Target, the Type I restriction enzyme HindI endonuclease subunit-like C-terminal domain-containing protein from bacteria (possibly a single domain of it): MSSRGAAFRASFNASAYQRGEKLGLTEEEAAFYDALGTNDSAVQALGDENLRFIAQELTRAIRENVTIDWTEREAVRARLRVMVKRILRKYGYPPDKQEAATRTVLEQAEVLCAEWAE

Starting design, a 92-residue minibinder: SERERRLRLEERGVEELRRRILRAAERVREEAEREGPGAVSPKELRTRLVLAIARQFDAFAERYADVFSEEELDRVFSGVAKLAAEIIAAAQ

In silico complex, binder last:
Amino acid sequence: MSSRGAAFRASFNASAYQRGEKLGLTEEEAAFYDALGTNDSAVQALGDENLRFIAQELTRAIRENVTIDWTEREAVRARLRVMVKRILRKYGYPPDKQEAATRTVLEQAEVLCAEWAE
Amino acid sequence: SERERRLRLEERGVEELRRRILRAAERVREEAEREGPGAVSPKELRTRLVLAIARQFDAFAERYADVFSEEELDRVFSGVAKLAAEIIAAAQ
């Protein structure tokens, strides 16, 4: 758990943390921000400002939905998946990239939620 | 049948949300034009559109929370997602 969290943070330290800090993002928000920006078409369509809004809402929504049961429960994952897709849709994330971005965001959420439970 | 009635209700929901999104986008563009040539950058216009459209999704979900199930609401949102993305992309 901690080694996965450490590797996650180290992976994002050079670029994601610096971009997130410039935009006023927390460490967790920056992780989602970077995950959303791995798709160049999303960065080009939305820009850094709007990806920031998505990352902030994802962080809040995930935190609010995992405080009871944070880990390997399939029902929690299913609910998070629906919630993530809905957030991406309302902010206009490219439809052809939404499935891949949802998967990446959920992977980040699992790592973050496991670290939080520690 | 009940299924047919729910599908027609979903179709009406899609039409309503499309109208709200288009009107919100039109208002954003009109407001930007009234500020004068070059007053609103393409980047700022895009941000205004993104936020205005997101507010329409949220308002729709809140207004019709007692009408649509979560699954039905997701289908309505999916029905307009491409339009929303196209409006935002066009605002470069």
């Amino acid at each position: 758990m901690s080694s996965r969290g450490a590797a996650f943070r180290a992976s994002f330290n050079a670029s994601a943390y610096q971009r997130g800090e410039k935009l006023g993002l927390t460490e967790e928000e920056a992780a989602f921000y970077d995950a959303l920006g791995t798709n160049d078409s999303a960065v080009q369509a939305l820009g850094d400002e709007n990806l920031r809004f998505i990352a902030q809402e994802l962080t809040r929504a995930i935190r609010e939905n995992v405080t009871i049961d944070w880990t390997e429960r399939e029902a929690v994952r299913a609910r998070l998946r629906v919630m993530v897709k809905r957030i991406l849709r309302k902010y206009g994330y490219p439809p052809d990239k939404q499935e891949a971005a949802t998967r990446t965001v959920l992977e980040q959420a699992e790592v973050l939620c496991a670290e939080w439970a520690e | 049948s009940e299924r047919e009635r729910r599908l027609r209700l979903e179709e009406r929901g899609v039409e309503e949300l499309r109208r709200r999104i288009l009107r919100a986008a039109e208002r954003v563009r009109e407001e930007a034009e009234r500020e004068g040539p070059g007053a609103v950058s393409p980047k700022e216009l895009r941000t205004r559109l993104v936020l205005a459209i997101a507010r329409q999704f949220d308002a729709f979900a809140e207004r019709y929370a007692d009408v649509f199930s979560e699954e039905e609401l997701d289908r309505v949102f999916s029905g307009v997602a491409k339009l929303a993305a196209e409006i935002i992309a066009a605002a470069q």

The site on the target was largely helical and had two sides. One ran from Gln44 to Phe53 and mixed small, polar and hydrophobic residues. The other held the basic Arg86, Arg89 and Lys90, followed by Tyr91 and Pro95. The binder met this surface with its second and third helices. All structures and binding effects described here came from computation, and none from measurement. Each variant was compared with the reference, the best design up to that point, and substitutions always refer to the binder.

The first variant, p.Phe77Met, replaced a helix 3 ring that lay against target Arg86. Computed binding went down sharply, and no reliable complex was obtained. A flexible methionine probably could not reproduce the flat face that phenylalanine offers an arginine.

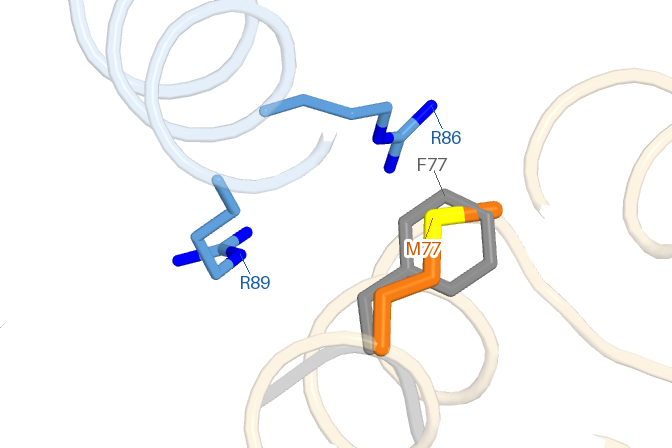
Substitution p.Phe77Met overlaid on the reference pose near target Arg86 and Arg89, with the old side chain gray, the new one orange and target residues blue. Dashes in these pictures mark polar contacts in a single prediction; only those that persist from model to model count as bonds in the text.

In helix 2, p.Phe57Met removed the ring resting on target Lys90. This was predicted to diminish binding greatly. The variant could not be placed with confidence, which suggested that hydrophobicity alone was insufficient here and that ring shape mattered.

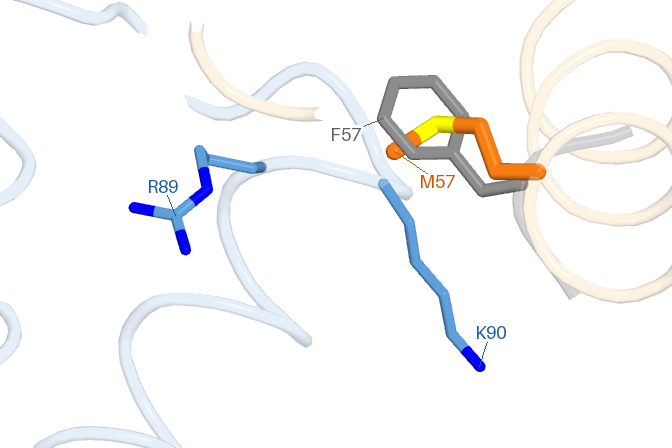
Substitution p.Phe57Met on the reference pose, with target Arg89 and Lys90.

The substitution p.Ala85Tyr enlarged a helix 3 residue that touched target Pro95. It was expected to enhance affinity and became the reference. The tyrosine reached target Ala45 and Pro94 as well as Pro95, while binder Lys43 gained contact with target Glu49. Aromatic rings pack well against prolines, and this one probably covered surface that alanine had left open.

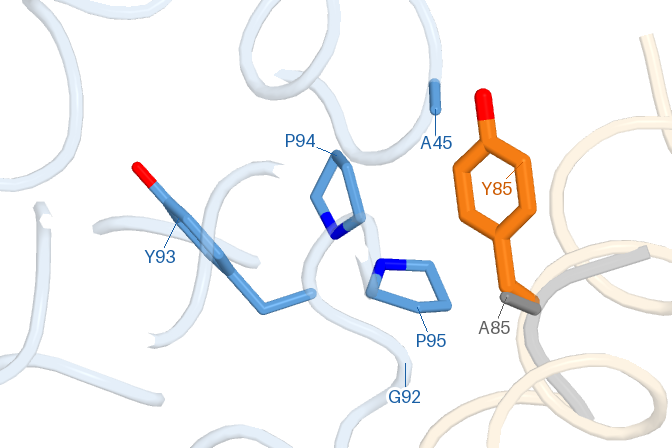
Substitution p.Ala85Tyr beside target Ala45, Pro94 and Pro95.

Leu51 of binder helix 2, which leaned on target Phe53, was changed in p.Leu51Glu. A large reduction in affinity was expected, and the model found no dependable binding mode. A carboxylate was presumably a poor partner for the nonpolar ring.

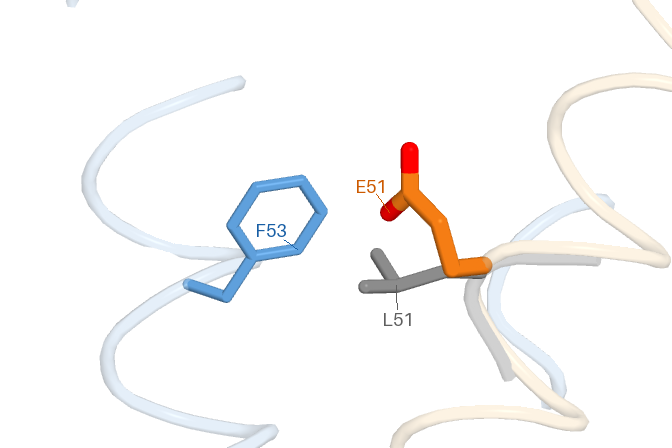
Substitution p.Leu51Glu on the reference pose, with target Phe53.

With p.Phe57Gln, a polar amide replaced the ring on target Lys90. Computed binding went down. The glutamine still touched Lys90 and formed a hydrogen bond to its backbone, but binder Asp58 no longer packed against that lysine. The new bond apparently did not repay the loss of the aromatic surface.

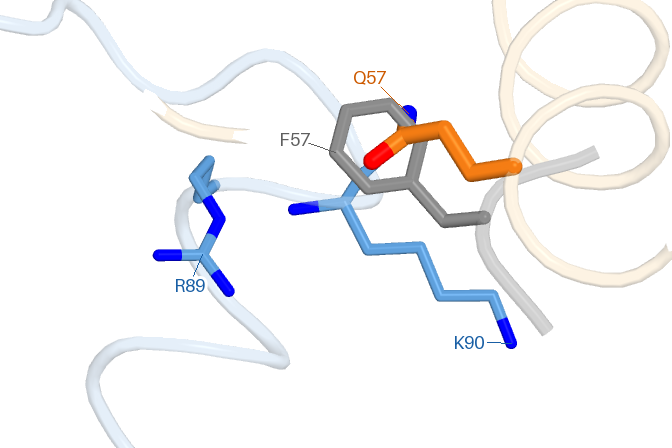
Substitution p.Phe57Gln beside target Arg89 and Lys90.

The variant p.Ile88Asp altered a helix 3 residue that only grazed target Ala45, Leu46, Tyr91 and Gly92. It was expected to hurt badly, leaving the placement of the binder uncertain. Despite the light contact, these mostly nonpolar surroundings may have made a charge costly to accommodate.

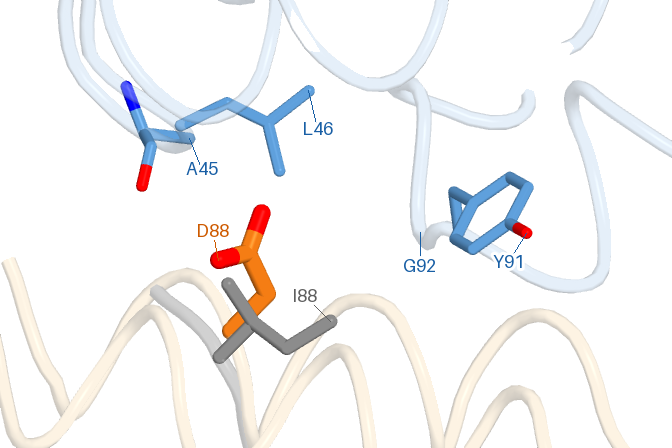
Substitution p.Ile88Asp on the reference pose, with target Ala45, Leu46, Tyr91 and Gly92.

In p.Phe57Arg, the ring over target Lys90 gave way to a basic side chain. The substitution was predicted to diminish binding strongly, and no credible complex emerged. Repulsion from the target's basic cluster may have compounded the loss of the ring, a loss shared with the methionine and glutamine variants.

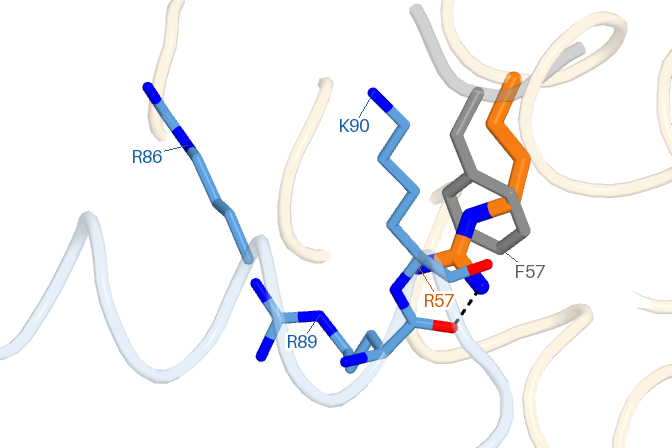
Substitution p.Phe57Arg among target Arg86, Arg89 and Lys90.

Binder Thr47, in helix 2, made only marginal contact with target Glu49 and Asn50 before p.Thr47His was introduced. The change was predicted to boost binding and was carried forward. Histidine formed a hydrogen bond to Asn50 and packed against target Phe53. Being both polar and aromatic, it seemed well matched to these unlike neighbors.

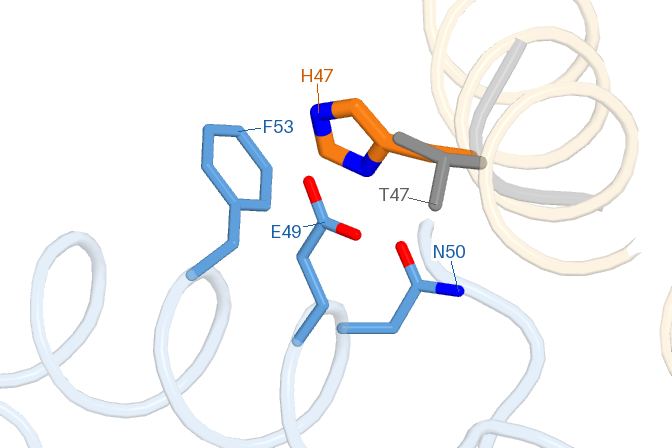
Substitution p.Thr47His beside target Glu49, Asn50 and Phe53.

Next, p.His47Gly removed the side chain that engaged target Asn50 and Phe53. Computed binding fell steeply. Only a faint contact with Asn50 remained, consistent with the imidazole having done useful work. Glycine may also have destabilized the helix.

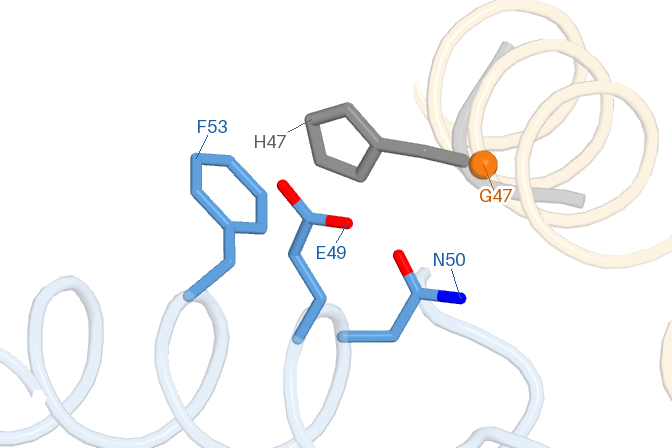
Substitution p.His47Gly beside target Glu49, Asn50 and Phe53.

The substitution p.Ile53Leu exchanged one isomer for another at a helix 2 position that just brushed target Lys90. It was expected to reduce affinity greatly, and it yielded no trustworthy pose. So light a contact did not explain the result, although the binder's own packing may have been disturbed.

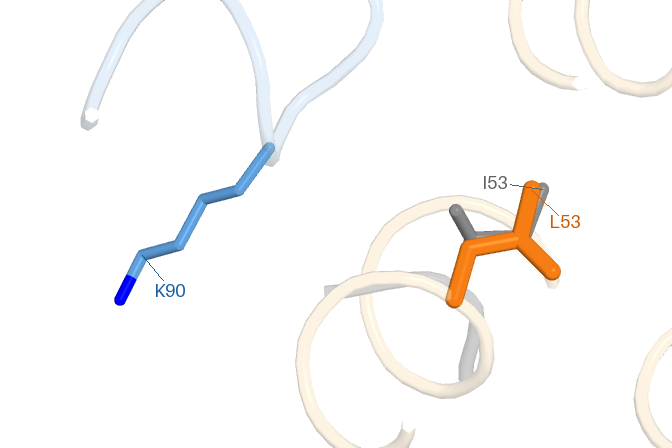
Substitution p.Ile53Leu on the reference pose, with target Lys90.

Binder Phe77, which in the current reference lay against target Arg89, was enlarged by p.Phe77Trp. This was expected to hurt severely, and the complex could not be modelled reliably. Since methionine had also fared poorly, the position probably required both a ring and a close fit in size.

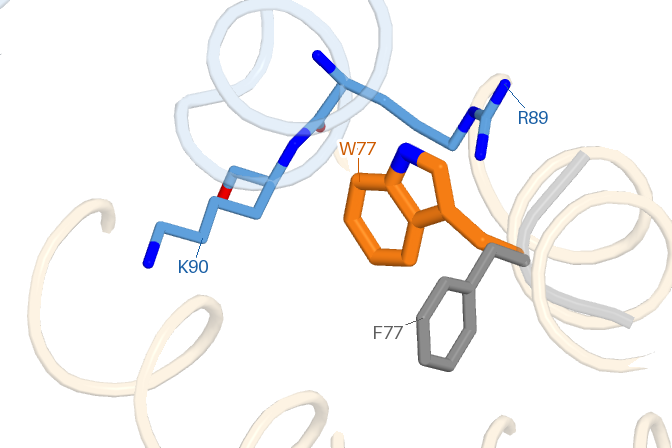
Substitution p.Phe77Trp on the reference pose, with target Arg89 and Lys90.

The adjacent binder residue, Ser78, scarcely reached target Arg89 and was replaced in p.Ser78Asn. Computed binding went down by a wide margin. Asparagine made the same tenuous contact, so the interface offered no clear explanation.

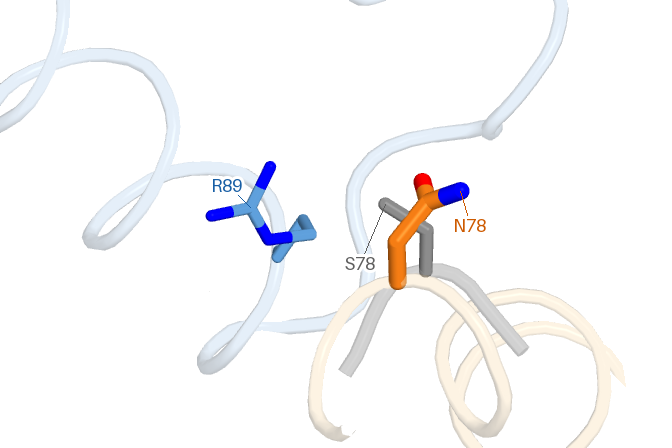
Substitution p.Ser78Asn beside target Arg89.

In p.Ala54Arg, a long side chain replaced the helix 2 methyl group tucked against target Lys90 and Tyr91. The variant was predicted to diminish binding drastically and had no well-defined pose. Arginine was probably too bulky for this spot, and it brought a positive charge close to the lysine.

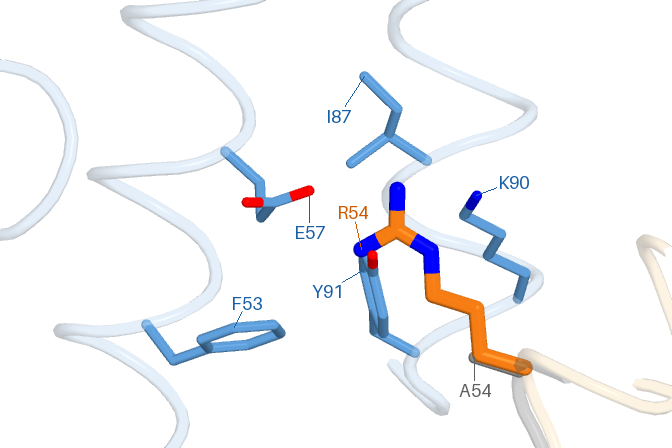
Substitution p.Ala54Arg on the reference pose, with target Phe53, Glu57, Ile87, Lys90 and Tyr91.

The variant p.Ser78Asp returned to the serine at the fringe of target Arg89. It was expected to help, and it became the new reference. The aspartate formed a salt bridge with Arg89, and binder Asp74 gained a backbone hydrogen bond to the same residue. Because the similarly sized asparagine had made no such link, the negative charge was the likely source of the benefit.

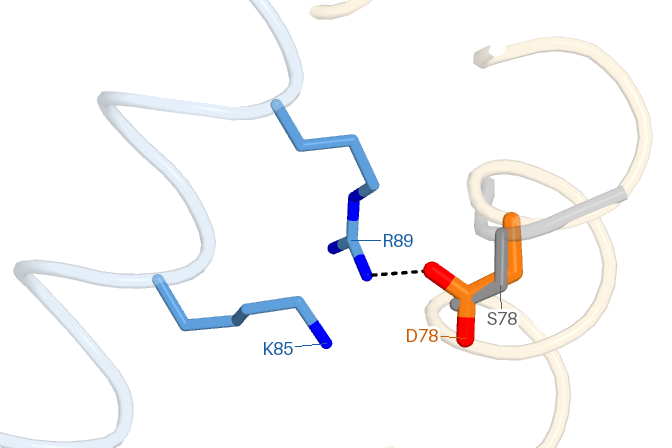
Substitution p.Ser78Asp beside target Lys85 and Arg89.

With p.Tyr85Phe, the hydroxyl was removed from the ring covering target Ala45, Pro94 and Pro95. A large drop in affinity was expected. Phenylalanine kept those contacts, but the backbone hydrogen bond from binder Asp74 to target Arg89 disappeared. The hydroxyl may have helped to seat the helix, though the local contacts did not show how.

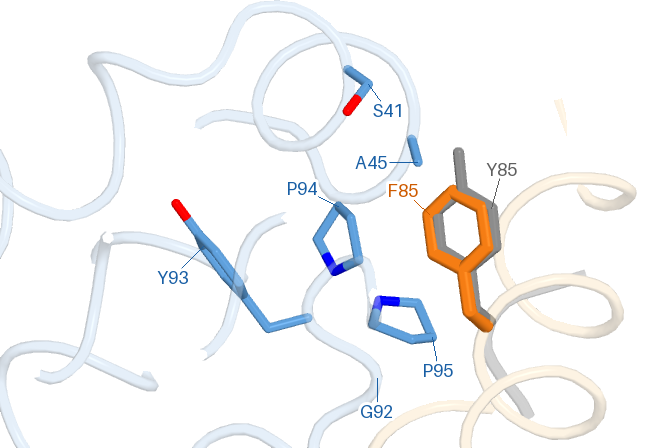
Substitution p.Tyr85Phe among target Ser41, Ala45, Pro94 and Pro95.

Asp74 of binder helix 3, which formed salt bridges with target Arg86 and Arg89 as well as that backbone hydrogen bond, was exchanged in p.Asp74Tyr. Computed binding declined heavily. Tyrosine packed against target Lys85 and Arg89 and hydrogen-bonded to the latter, but the salt bridges were gone. Binder Phe77 also lost its contact with Arg89, and binder Arg46 its salt bridge with target Glu49. A bulky neutral ring was apparently no match for a carboxylate between the arginines.

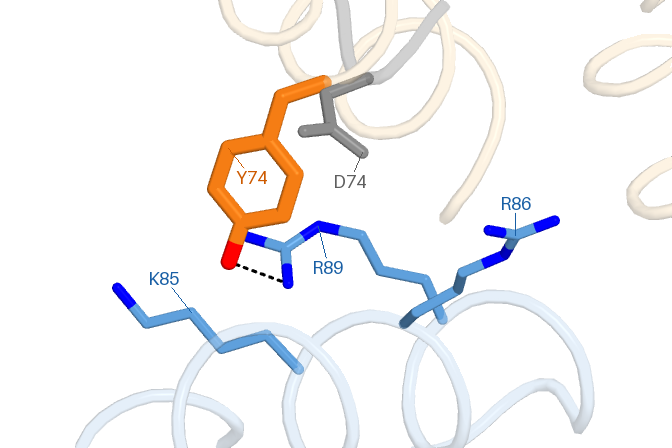
Substitution p.Asp74Tyr among target Lys85, Arg86 and Arg89.

The substitution p.Val50Arg lengthened a helix 2 residue that sat against target Asn50 and Tyr91. It was predicted to diminish binding substantially. Arginine formed a hydrogen bond to Asn50 and packed against target Phe53 and Tyr91, but the binder shifted. Binder Arg46 lost its packing and backbone hydrogen bond with target Leu46, and binder His47 its bond to Asn50. Making room for the long side chain probably cost more than its new contacts returned.

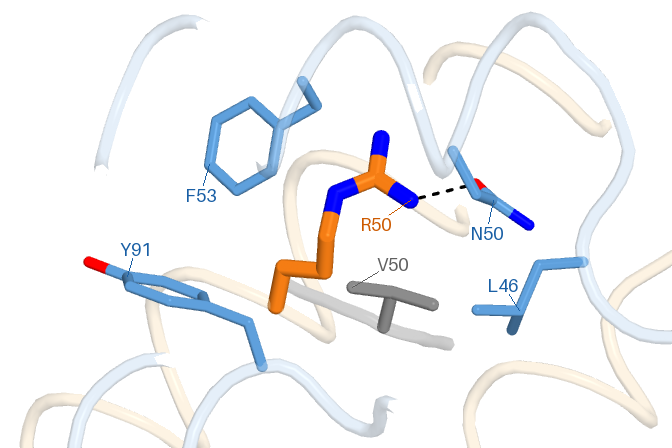
Substitution p.Val50Arg among target Leu46, Asn50, Phe53 and Tyr91.

The best design overall was p.Thr47His + p.Ser78Asp + p.Ala85Tyr. Its interface was modelled with confidence, and it was expected to bind far better than the starting design.

Final sequence: SERERRLRLEERGVEELRRRILRAAERVREEAEREGPGAVSPKELRHRLVLAIARQFDAFAERYADVFSEEELDRVFDGVAKLAYEIIAAAQ

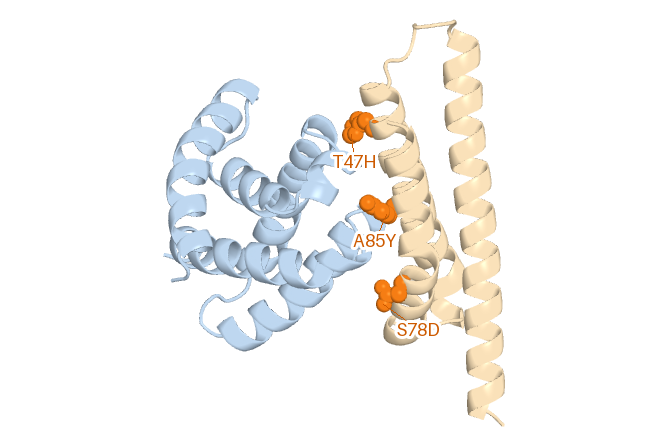
The whole final complex, with the target pale blue, the binder pale orange and the side chains that differ from the start as orange spheres.

Taken together, the predictions favored a binder that met the target's basic cluster with acids and aromatic rings. Binder Asp74 and Asp78 paired with the target's arginines, while Phe57 and Phe77 lay against target Lys90 and Arg89, respectively, and no replacement tried for either ring was tolerated. Binder Glu70, Asp58 and Arg46 added salt bridges to target Arg86, Lys90 and Glu49, respectively, but were never varied. Elsewhere, the preferred binder residues were histidine at position 47, facing target Asn50 and Phe53, and tyrosine with its hydroxyl at position 85, over the target's prolines. Compact or aliphatic side chains suited binder positions 50, 51, 54 and 88, and isoleucine was preferred to leucine at 53.

The computed results argued against arginine at binder positions 50, 54 and 57, acids at the nonpolar positions 51 and 88, and loss of the charge at 74. The predicted gains all came from extending a small side chain toward a chemically matched partner on the target while leaving the close-packed positions intact.